Scientist: The target is an MmcQ/YjbR family DNA-binding protein: MFRDDDPHLAIVRRHALALPDAQEKVSHGRPAFYTTKVFAYFGGSVRLGPGDFEQHDAAVMVLPDAADEPALRQDPRFWSPAYLGPSGWLGIDLVDLDETELGELLDASYRRTASARLIRRLDASDA

The starting binder is a nanobody: EVQLVESGGGLVQPGGSLRLSCAASGFTITDYYTYWVRQAPGKGLEWVSEIFGDGITLKYPQSVRGRFTISRDNAKNTLYLQMNSLRPEDTAVYYCAKESIPLGVLSPEGYKEVRGQGTLVTVSS

Modelled complex:
């Protein structure tokens, strides 16, 4: 599923773990970044049908800003993750993904999942 | 105990229609990928329809698109397959199925399915 020394994982860790109280665990064989809820996974898959999956090991899965979701689903770089896609999650491959855009996607997902207290802390540090 | 019980199969002429039902118990159908597969005589399993937990995302292979419609009744915990414009090649045992892993949980590994006992559909002139 992943190597702990993957350079794409290192980039995701740098951005995700900079968010307030963010921690990392392995969830079902993939790195997951969370506070009370998971806000990002490293790697993912697309369900092509029952028992048929397309693997995306150098990718991130996030819950996008609700206002952006329709436009992002039309963007060909994004795909619908197996099991999580019906709940609004999107995946994107990390090859050639701008780090500023990665940081924005992680921030938006964090804001959709973290407690109000943590979001206030994030807003204060942005000042 | 998880159970899926199919019904509604039978003999129908080409061009006819049938509606299959799948009564589910032991789980809530909206929490899982649920779908219909079929097995024609001497053939392997072929996926024929899927409904996602949101009830809006419906998937069909090209062989049945426009002819088959999956639906469900969440209050009855029951999955349906409306089959129209039936052809002799649709003759098969039809099974409803679910994945063992619920939606909203990350687990691309260890795919497992639970199927019912099936209902026979025969399309013959």
């Amino acid at each position: 599923m992943f190597r702990d020394d993957d350079p794409h994982l290192a980039i995701v860790r740098r951005h995700a773990l900079a968010l307030p109280d963010a921690q990392e665990k392995v969830s079902h064989g993939r790195p997951a970044f969370y506070t009370t809820k998971v806000f990002a996974y490293f790697g993912g898959s697309v369900r092509l049908g029952p028992g048929d999956f397309e693997q995306h090991d150098a990718a991130v899965m996030v819950l996008p800003d609700a206002a952006d979701e329709p436009a992002l689903r039309q963007d060909p770089r994004f795909w619908s993750p197996a099991y999580l896609g019906p709940s609004g999650w999107l995946g994107i491959d990390l090859v050639d993904l701008d780090e500023t855009e990665l940081g924005e996607l992680l921030d938006a997902s964090y804001r959709r999942t973290a407690s109000a207290r943590l979001i206030r802390r994030l807003d204060a540090s942005d000042a | 105990e998880v159970q899926l019980v199919e019904s509604g199969g039978g003999l129908v002429q080409p061009g006819g229609s049938l509606r299959l039902s799948c009564a589910a118990s032991g789980f809530t159908i909206t929490d899982y990928y649920t779908y219909w597969v079929r097995q024609a005589p001497g053939k392997g399993l072929e996926w024929v329809s899927e409904i996602f937990g949101d009830g809006i995302t419906l998937k069909y292979p090209q062989s049945v698109r426009g002819r088959f419609t999956i639906s469900r009744d969440n209050a009855k915990n029951t999955l349906y397959l409306q089959m129209n414009s039936l052809r002799p090649e649709d003759t098969a045992v039809y099974y409803c199925a679910k994945e063992s892993i619920p939606l909203g949980v990350l687990s691309p590994e260890g795919y497992k399915e639970v199927r019912g006992q099936g209902t026979l559909v025969t399309v013959s002139s």

Where do they meet?

Colleague: Mostly along the binder's CDR3 loop, which touches target His28, Tyr41, Arg47, Phe53 and Tyr83. CDR1 and CDR2 also reach Arg47, and binder Tyr35 and Trp47 rest against target Pro50. Numbering is sequential along each chain, not an antibody scheme. Every structure and binding effect here is computed rather than measured.

Scientist: What's the binding verdict on Glu99→Leu in CDR3?

Colleague: Unfavorable: much weaker predicted binding. Glutamate forms a salt bridge with target Arg47 and a hydrogen bond with target Tyr83. Leucine's side chain can make neither, which probably explains why the variant has no reliable placement.

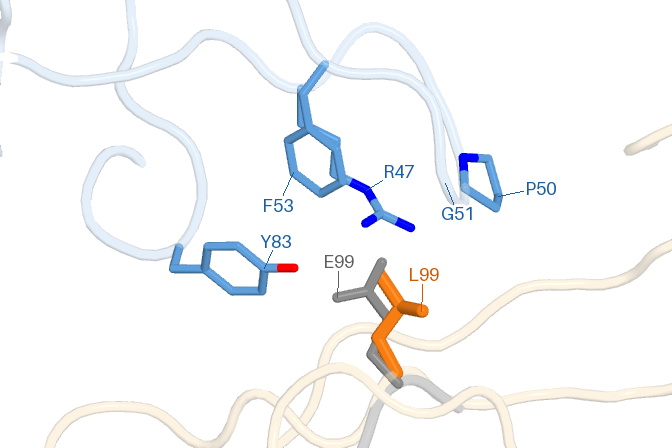
Glu99→Leu overlaid on the earlier pose, with the old side chain gray, the new one orange, and target residues, including Arg47 and Tyr83, blue. Dashes in these pictures mark polar contacts in a single prediction; a bond that most other predictions lack is treated as absent in the text.

Scientist: Is binding impaired by Tyr33→Asp + Tyr111→Val?

Colleague: Yes, severely, in the prediction. CDR1's Tyr33 lies against target Arg47 and Tyr83, while CDR3's Tyr111 covers target Pro50, Gly51 and Phe53. No dependable pose remains, perhaps from lost aromatic surface, though either mutation could be responsible.

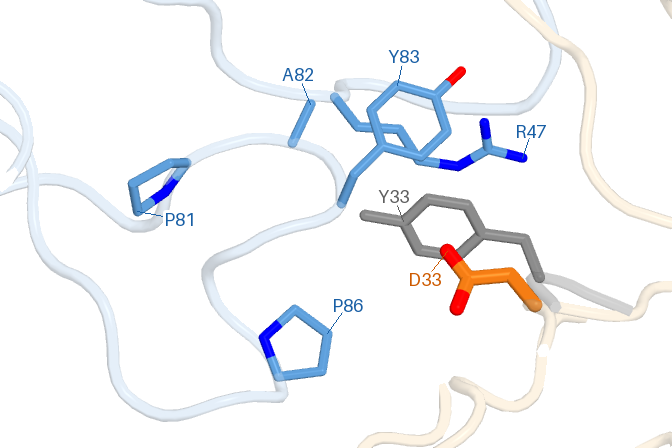
Tyr33→Asp overlaid on the earlier pose, near target Arg47, Ala82 and Tyr83.

Scientist: Is complex formation favored or disfavored by Val105→Gln + Leu106→Pro?

Colleague: Favored, computationally, so this becomes the incumbent, the design carried forward. In CDR3, Val105 only grazes the target, whereas glutamine's amide hydrogen-bonds to target His28. Pro106 gives up leucine's backbone bond to His28 but nestles against it and target Tyr41, possibly stiffening the loop. The two contributions can't be separated.

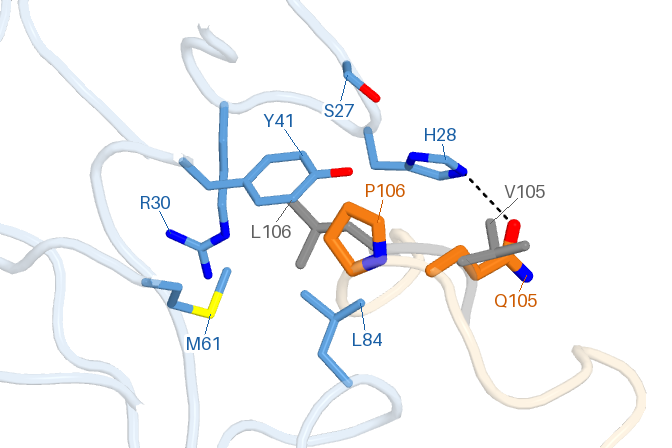
Val105→Gln + Leu106→Pro beside target His28, Arg30, Tyr41 and Leu84.

Scientist: After Gly104→Glu + Pro106→Lys, does the nanobody bind more or less avidly?

Colleague: Far less avidly, the prediction suggests, with no trustworthy pose. Gly104 bonds backbone to backbone with target Tyr83, and Pro106 touches target His28 and Tyr41. Long, charged side chains may fit poorly where CDR3 runs so close to aromatic residues.

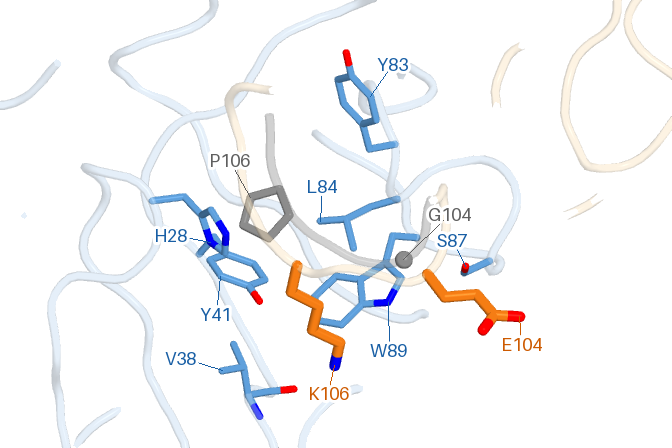
Gly104→Glu + Pro106→Lys overlaid on the earlier pose, near target His28, Tyr41 and Tyr83.

Scientist: Relative to the incumbent, is Glu99→Asp tighter or looser?

Colleague: Much tighter, as modelled, making it the new incumbent. Aspartate keeps the salt bridge to target Arg47 and the hydrogen bond to target Tyr83. Being one carbon shorter, it may hold the charge in place with less flexibility, although the contacts alone don't explain so large a gain.

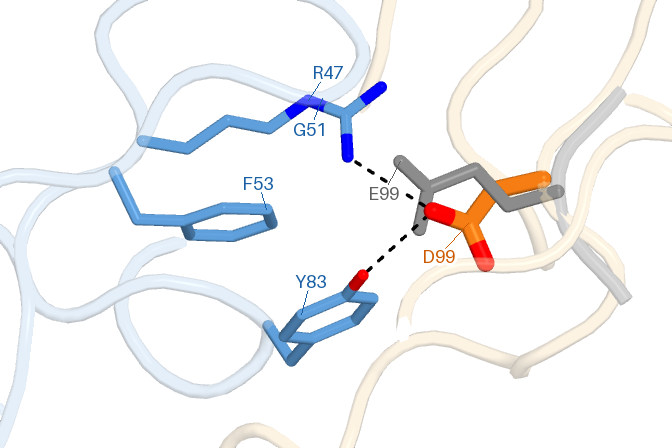
Glu99→Asp beside target Arg47 and Tyr83.

Scientist: What's the verdict on Gly53→Phe + Asp99→Pro?

Colleague: Unfavorable: far weaker predicted binding, and no credible placement. Proline removes the charge that pairs with target Arg47, while phenylalanine adds bulk where CDR2's Gly53 just brushes target Pro86. Charge loss would fit the Leu99 result, but this trial doesn't isolate it.

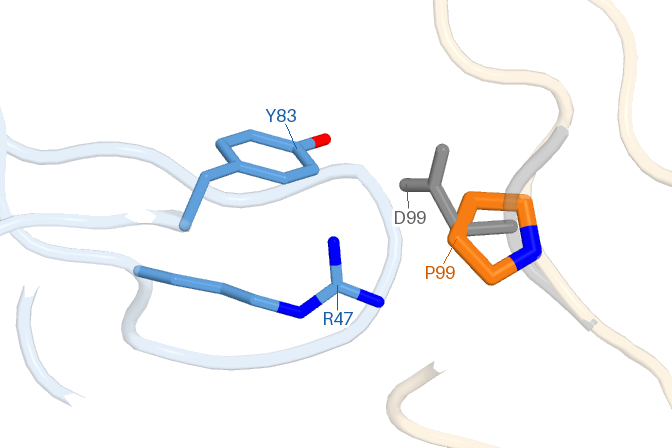
Asp99→Pro overlaid on the earlier pose, near target Arg47 and Tyr83.

Scientist: Does Gly104→Asp impair binding?

Colleague: Yes, predicted binding is impaired. The backbone bond to target Tyr83 disappears, and aspartate only skims target Leu84. New contacts farther along CDR3 don't compensate. Having no side chain probably lets glycine bring the two backbones together.

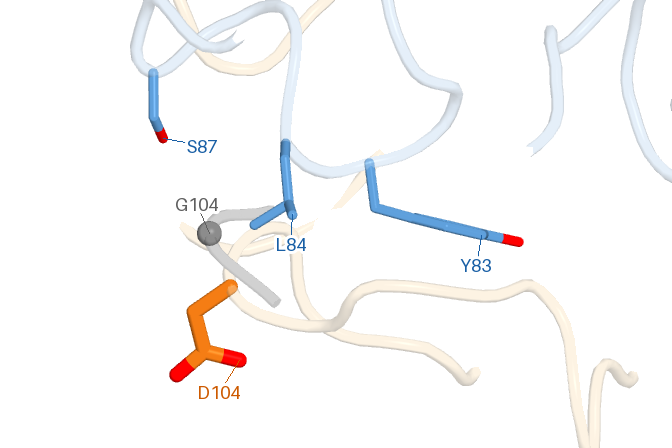
Gly104→Asp beside target Tyr83, Leu84 and Ser87.

Scientist: Does Gln105→Ile favor or disfavor the complex?

Colleague: It's predicted to disfavor it strongly. Isoleucine can't replace glutamine's hydrogen bond to target His28, and the pose becomes uncertain. That suggests a polar side chain suits this spot, though the starting design docks with valine here, so the lost bond may be only part of the reason.

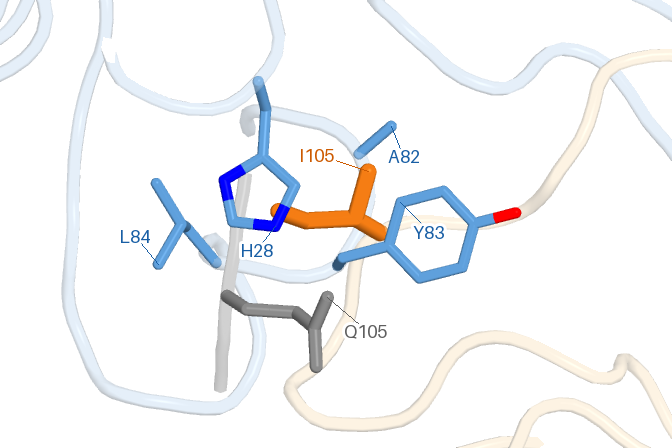
Gln105→Ile overlaid on the earlier pose, near target His28, Tyr83 and Leu84.

Scientist: With Ile101→Gly + Leu103→Phe, is binding more or less avid?

Colleague: Much less avid, by the computation, and no clear pose emerges. Both original CDR3 residues press against target Tyr83, with Leu103 also reaching target Pro86. Glycine removes hydrophobic surface and phenylalanine changes its shape; either could spoil the fit.

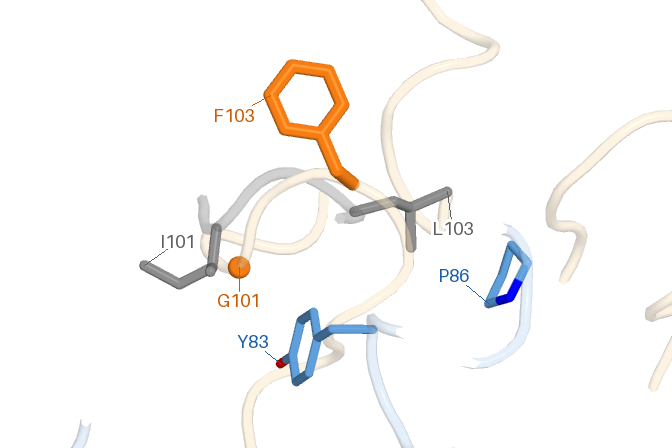
Ile101→Gly + Leu103→Phe overlaid on the earlier pose, near target Tyr83 and Pro86.

Scientist: Is Leu103→His tighter or looser than the incumbent?

Colleague: Far looser, as predicted. Leucine's packing against target Tyr83 and Pro86 gives way to glancing contact with target Tyr83 and Ser87. The tyrosine and proline rings seem to suit an aliphatic partner better than polar histidine.

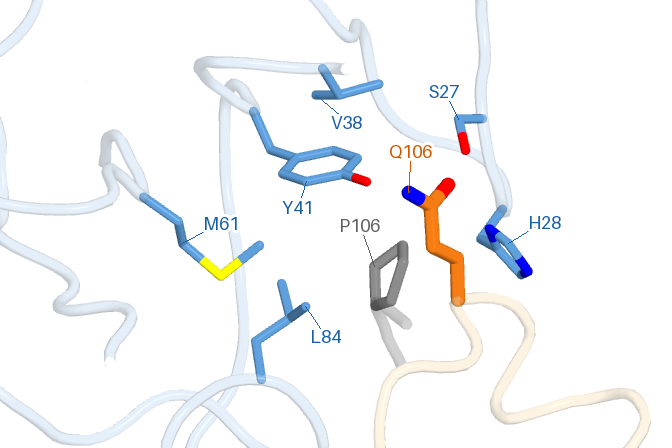
Pro106→Gln, a separate mutation taken up next, overlaid on the earlier pose near target His28, Tyr41 and Leu84.

Scientist: What's the binding verdict on Asp99→Trp + Pro106→Gln?

Colleague: Unfavorable: binding is expected to be much weaker, with no reliable pose. Tryptophan puts a bulky, uncharged ring where aspartate pairs with target Arg47. Glutamine replaces the rigid proline lying against target His28, Tyr41 and Leu84. Either change could account for the drop.

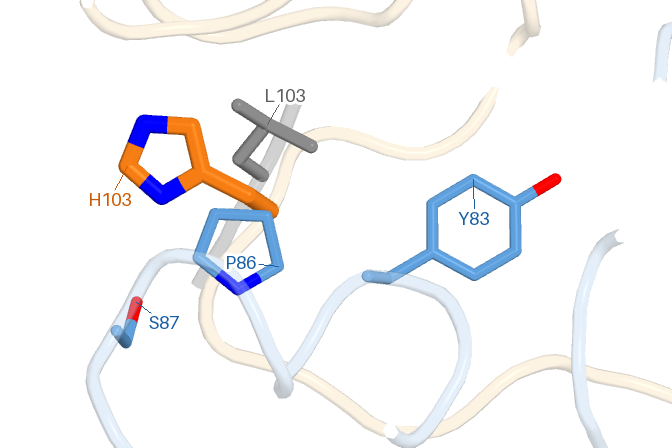
Leu103→His, the preceding mutation, beside target Tyr83, Pro86 and Ser87.

Scientist: Is binding impaired by Ser107→Gly + Pro108→His?

Colleague: Not at all; predicted binding is enhanced, and this becomes the incumbent. Both old CDR3 residues lean on target Tyr83. Now Gly107 makes little contact, while His108 hydrogen-bonds to target Ser45 and rests on target Phe53. Binder Pro106 gains a backbone bond to target Arg30, and binder Tyr33 shifts its hydrogen bond from the backbone of target Tyr83 to that of Ala82. Glycine may let the loop turn to position histidine, but neither mutation is tested alone.

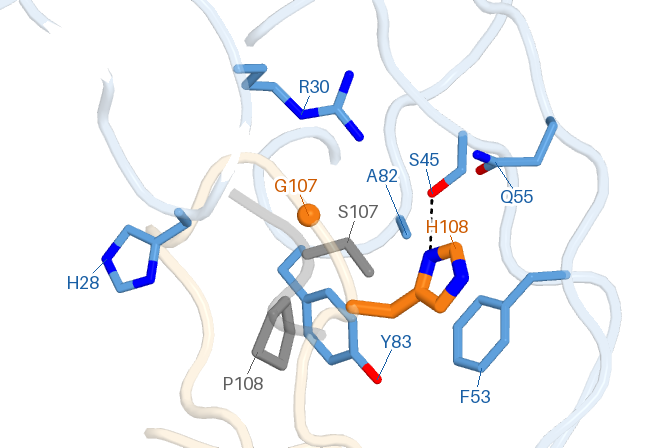
Ser107→Gly + Pro108→His beside target Arg30, Ser45, Phe53 and Tyr83.

Scientist: Is complex formation favored or disfavored by Ile101→Ala + His108→Ser?

Colleague: Disfavored, in the model. Ala101 still touches target Tyr83, but Ser108 loses histidine's contacts with target Ser45 and Phe53, and binder Pro106 loses its bond to target Arg30. Serine may be too short, although trimming isoleucine could also contribute.

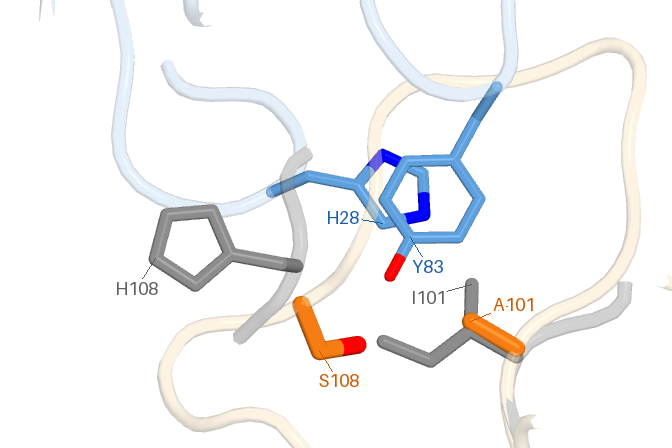
Ile101→Ala + His108→Ser near target His28 and Tyr83, with the old binder overlaid on the new pose.

Scientist: After Pro106→Ala + Gly107→Leu, does it bind more or less avidly?

Colleague: Far less avidly, according to the prediction. Ala106 keeps contact with target Tyr41 but lets go of target His28 and Arg30, and Leu107 hardly engages. Binder Gln105 also loses its bond to His28, suggesting that the pair disturbs the loop's shape.

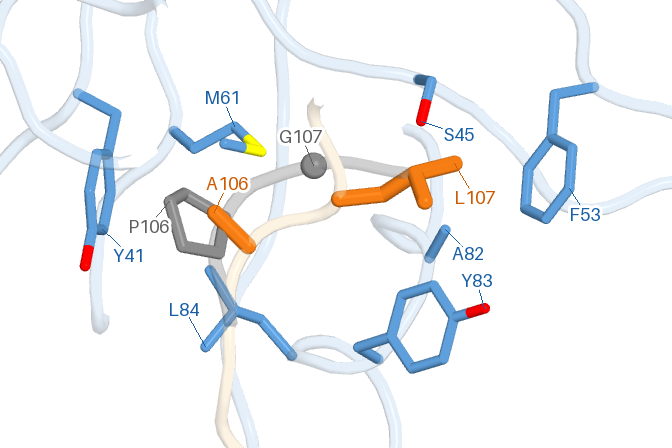
Pro106→Ala + Gly107→Leu beside target Tyr41, Phe53 and Tyr83.

Scientist: Relative to the incumbent, is Asp54→Asn tighter or looser?

Colleague: Neither; predicted affinity is about the same, so the incumbent stays. Neither residue at this CDR2 position touches the target consistently. Binder Tyr33 switches its bond back to target Tyr83, suggesting that either backbone partner serves.

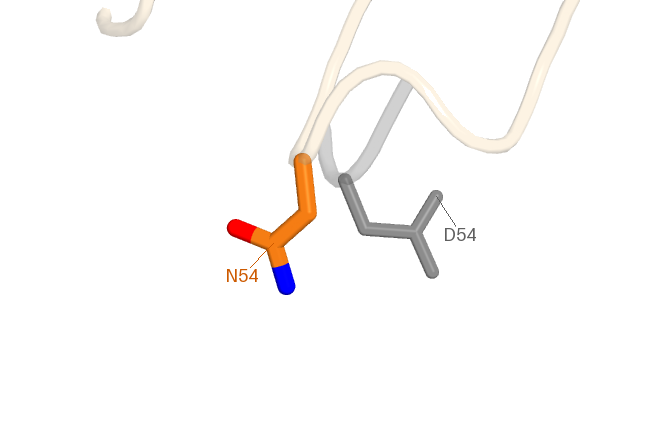
Asp54→Asn, with no target residue close enough to be drawn.

Scientist: Which design comes out best overall?

Colleague: The one carrying Glu99→Asp + Val105→Gln + Leu106→Pro + Ser107→Gly + Pro108→His. Its interface is confidently modelled, and its predicted binding is far better than the start's: EVQLVESGGGLVQPGGSLRLSCAASGFTITDYYTYWVRQAPGKGLEWVSEIFGDGITLKYPQSVRGRFTISRDNAKNTLYLQMNSLRPEDTAVYYCAKDSIPLGQPGHEGYKEVRGQGTLVTVSS

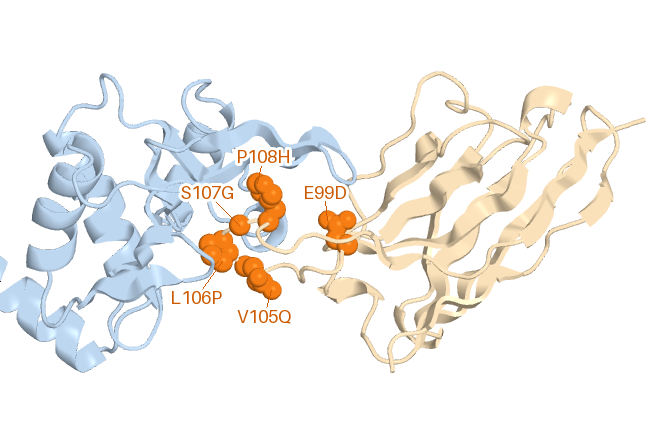
The final complex, with the target pale blue, the binder pale orange, and side chains that differ from the start as orange spheres.

Scientist: So what does this target want from a binder?

Colleague: The predictions favor a CDR3 fitted around target Tyr83 and anchored at target Arg47. Single mutations give the clearest guidance for the binder: a short acidic side chain at 99 for Arg47, leucine at 103 against the tyrosine and target Pro86, glycine at 104 for backbone pairing, and glutamine at 105 for target His28.

Paired mutations support, less directly, isoleucine at 101, tyrosines at 33 and 111, and proline, glycine and histidine at 106 to 108, a stretch that reaches target Arg30, Tyr41, Ser45 and Phe53.

The predictions argue against removing the binder's charge at 99, putting a polar ring at 103, adding an acidic side chain at 104, or making 105 hydrophobic. Shrinking the packing residues or replacing the proline and glycine at 106 and 107 also looks risky.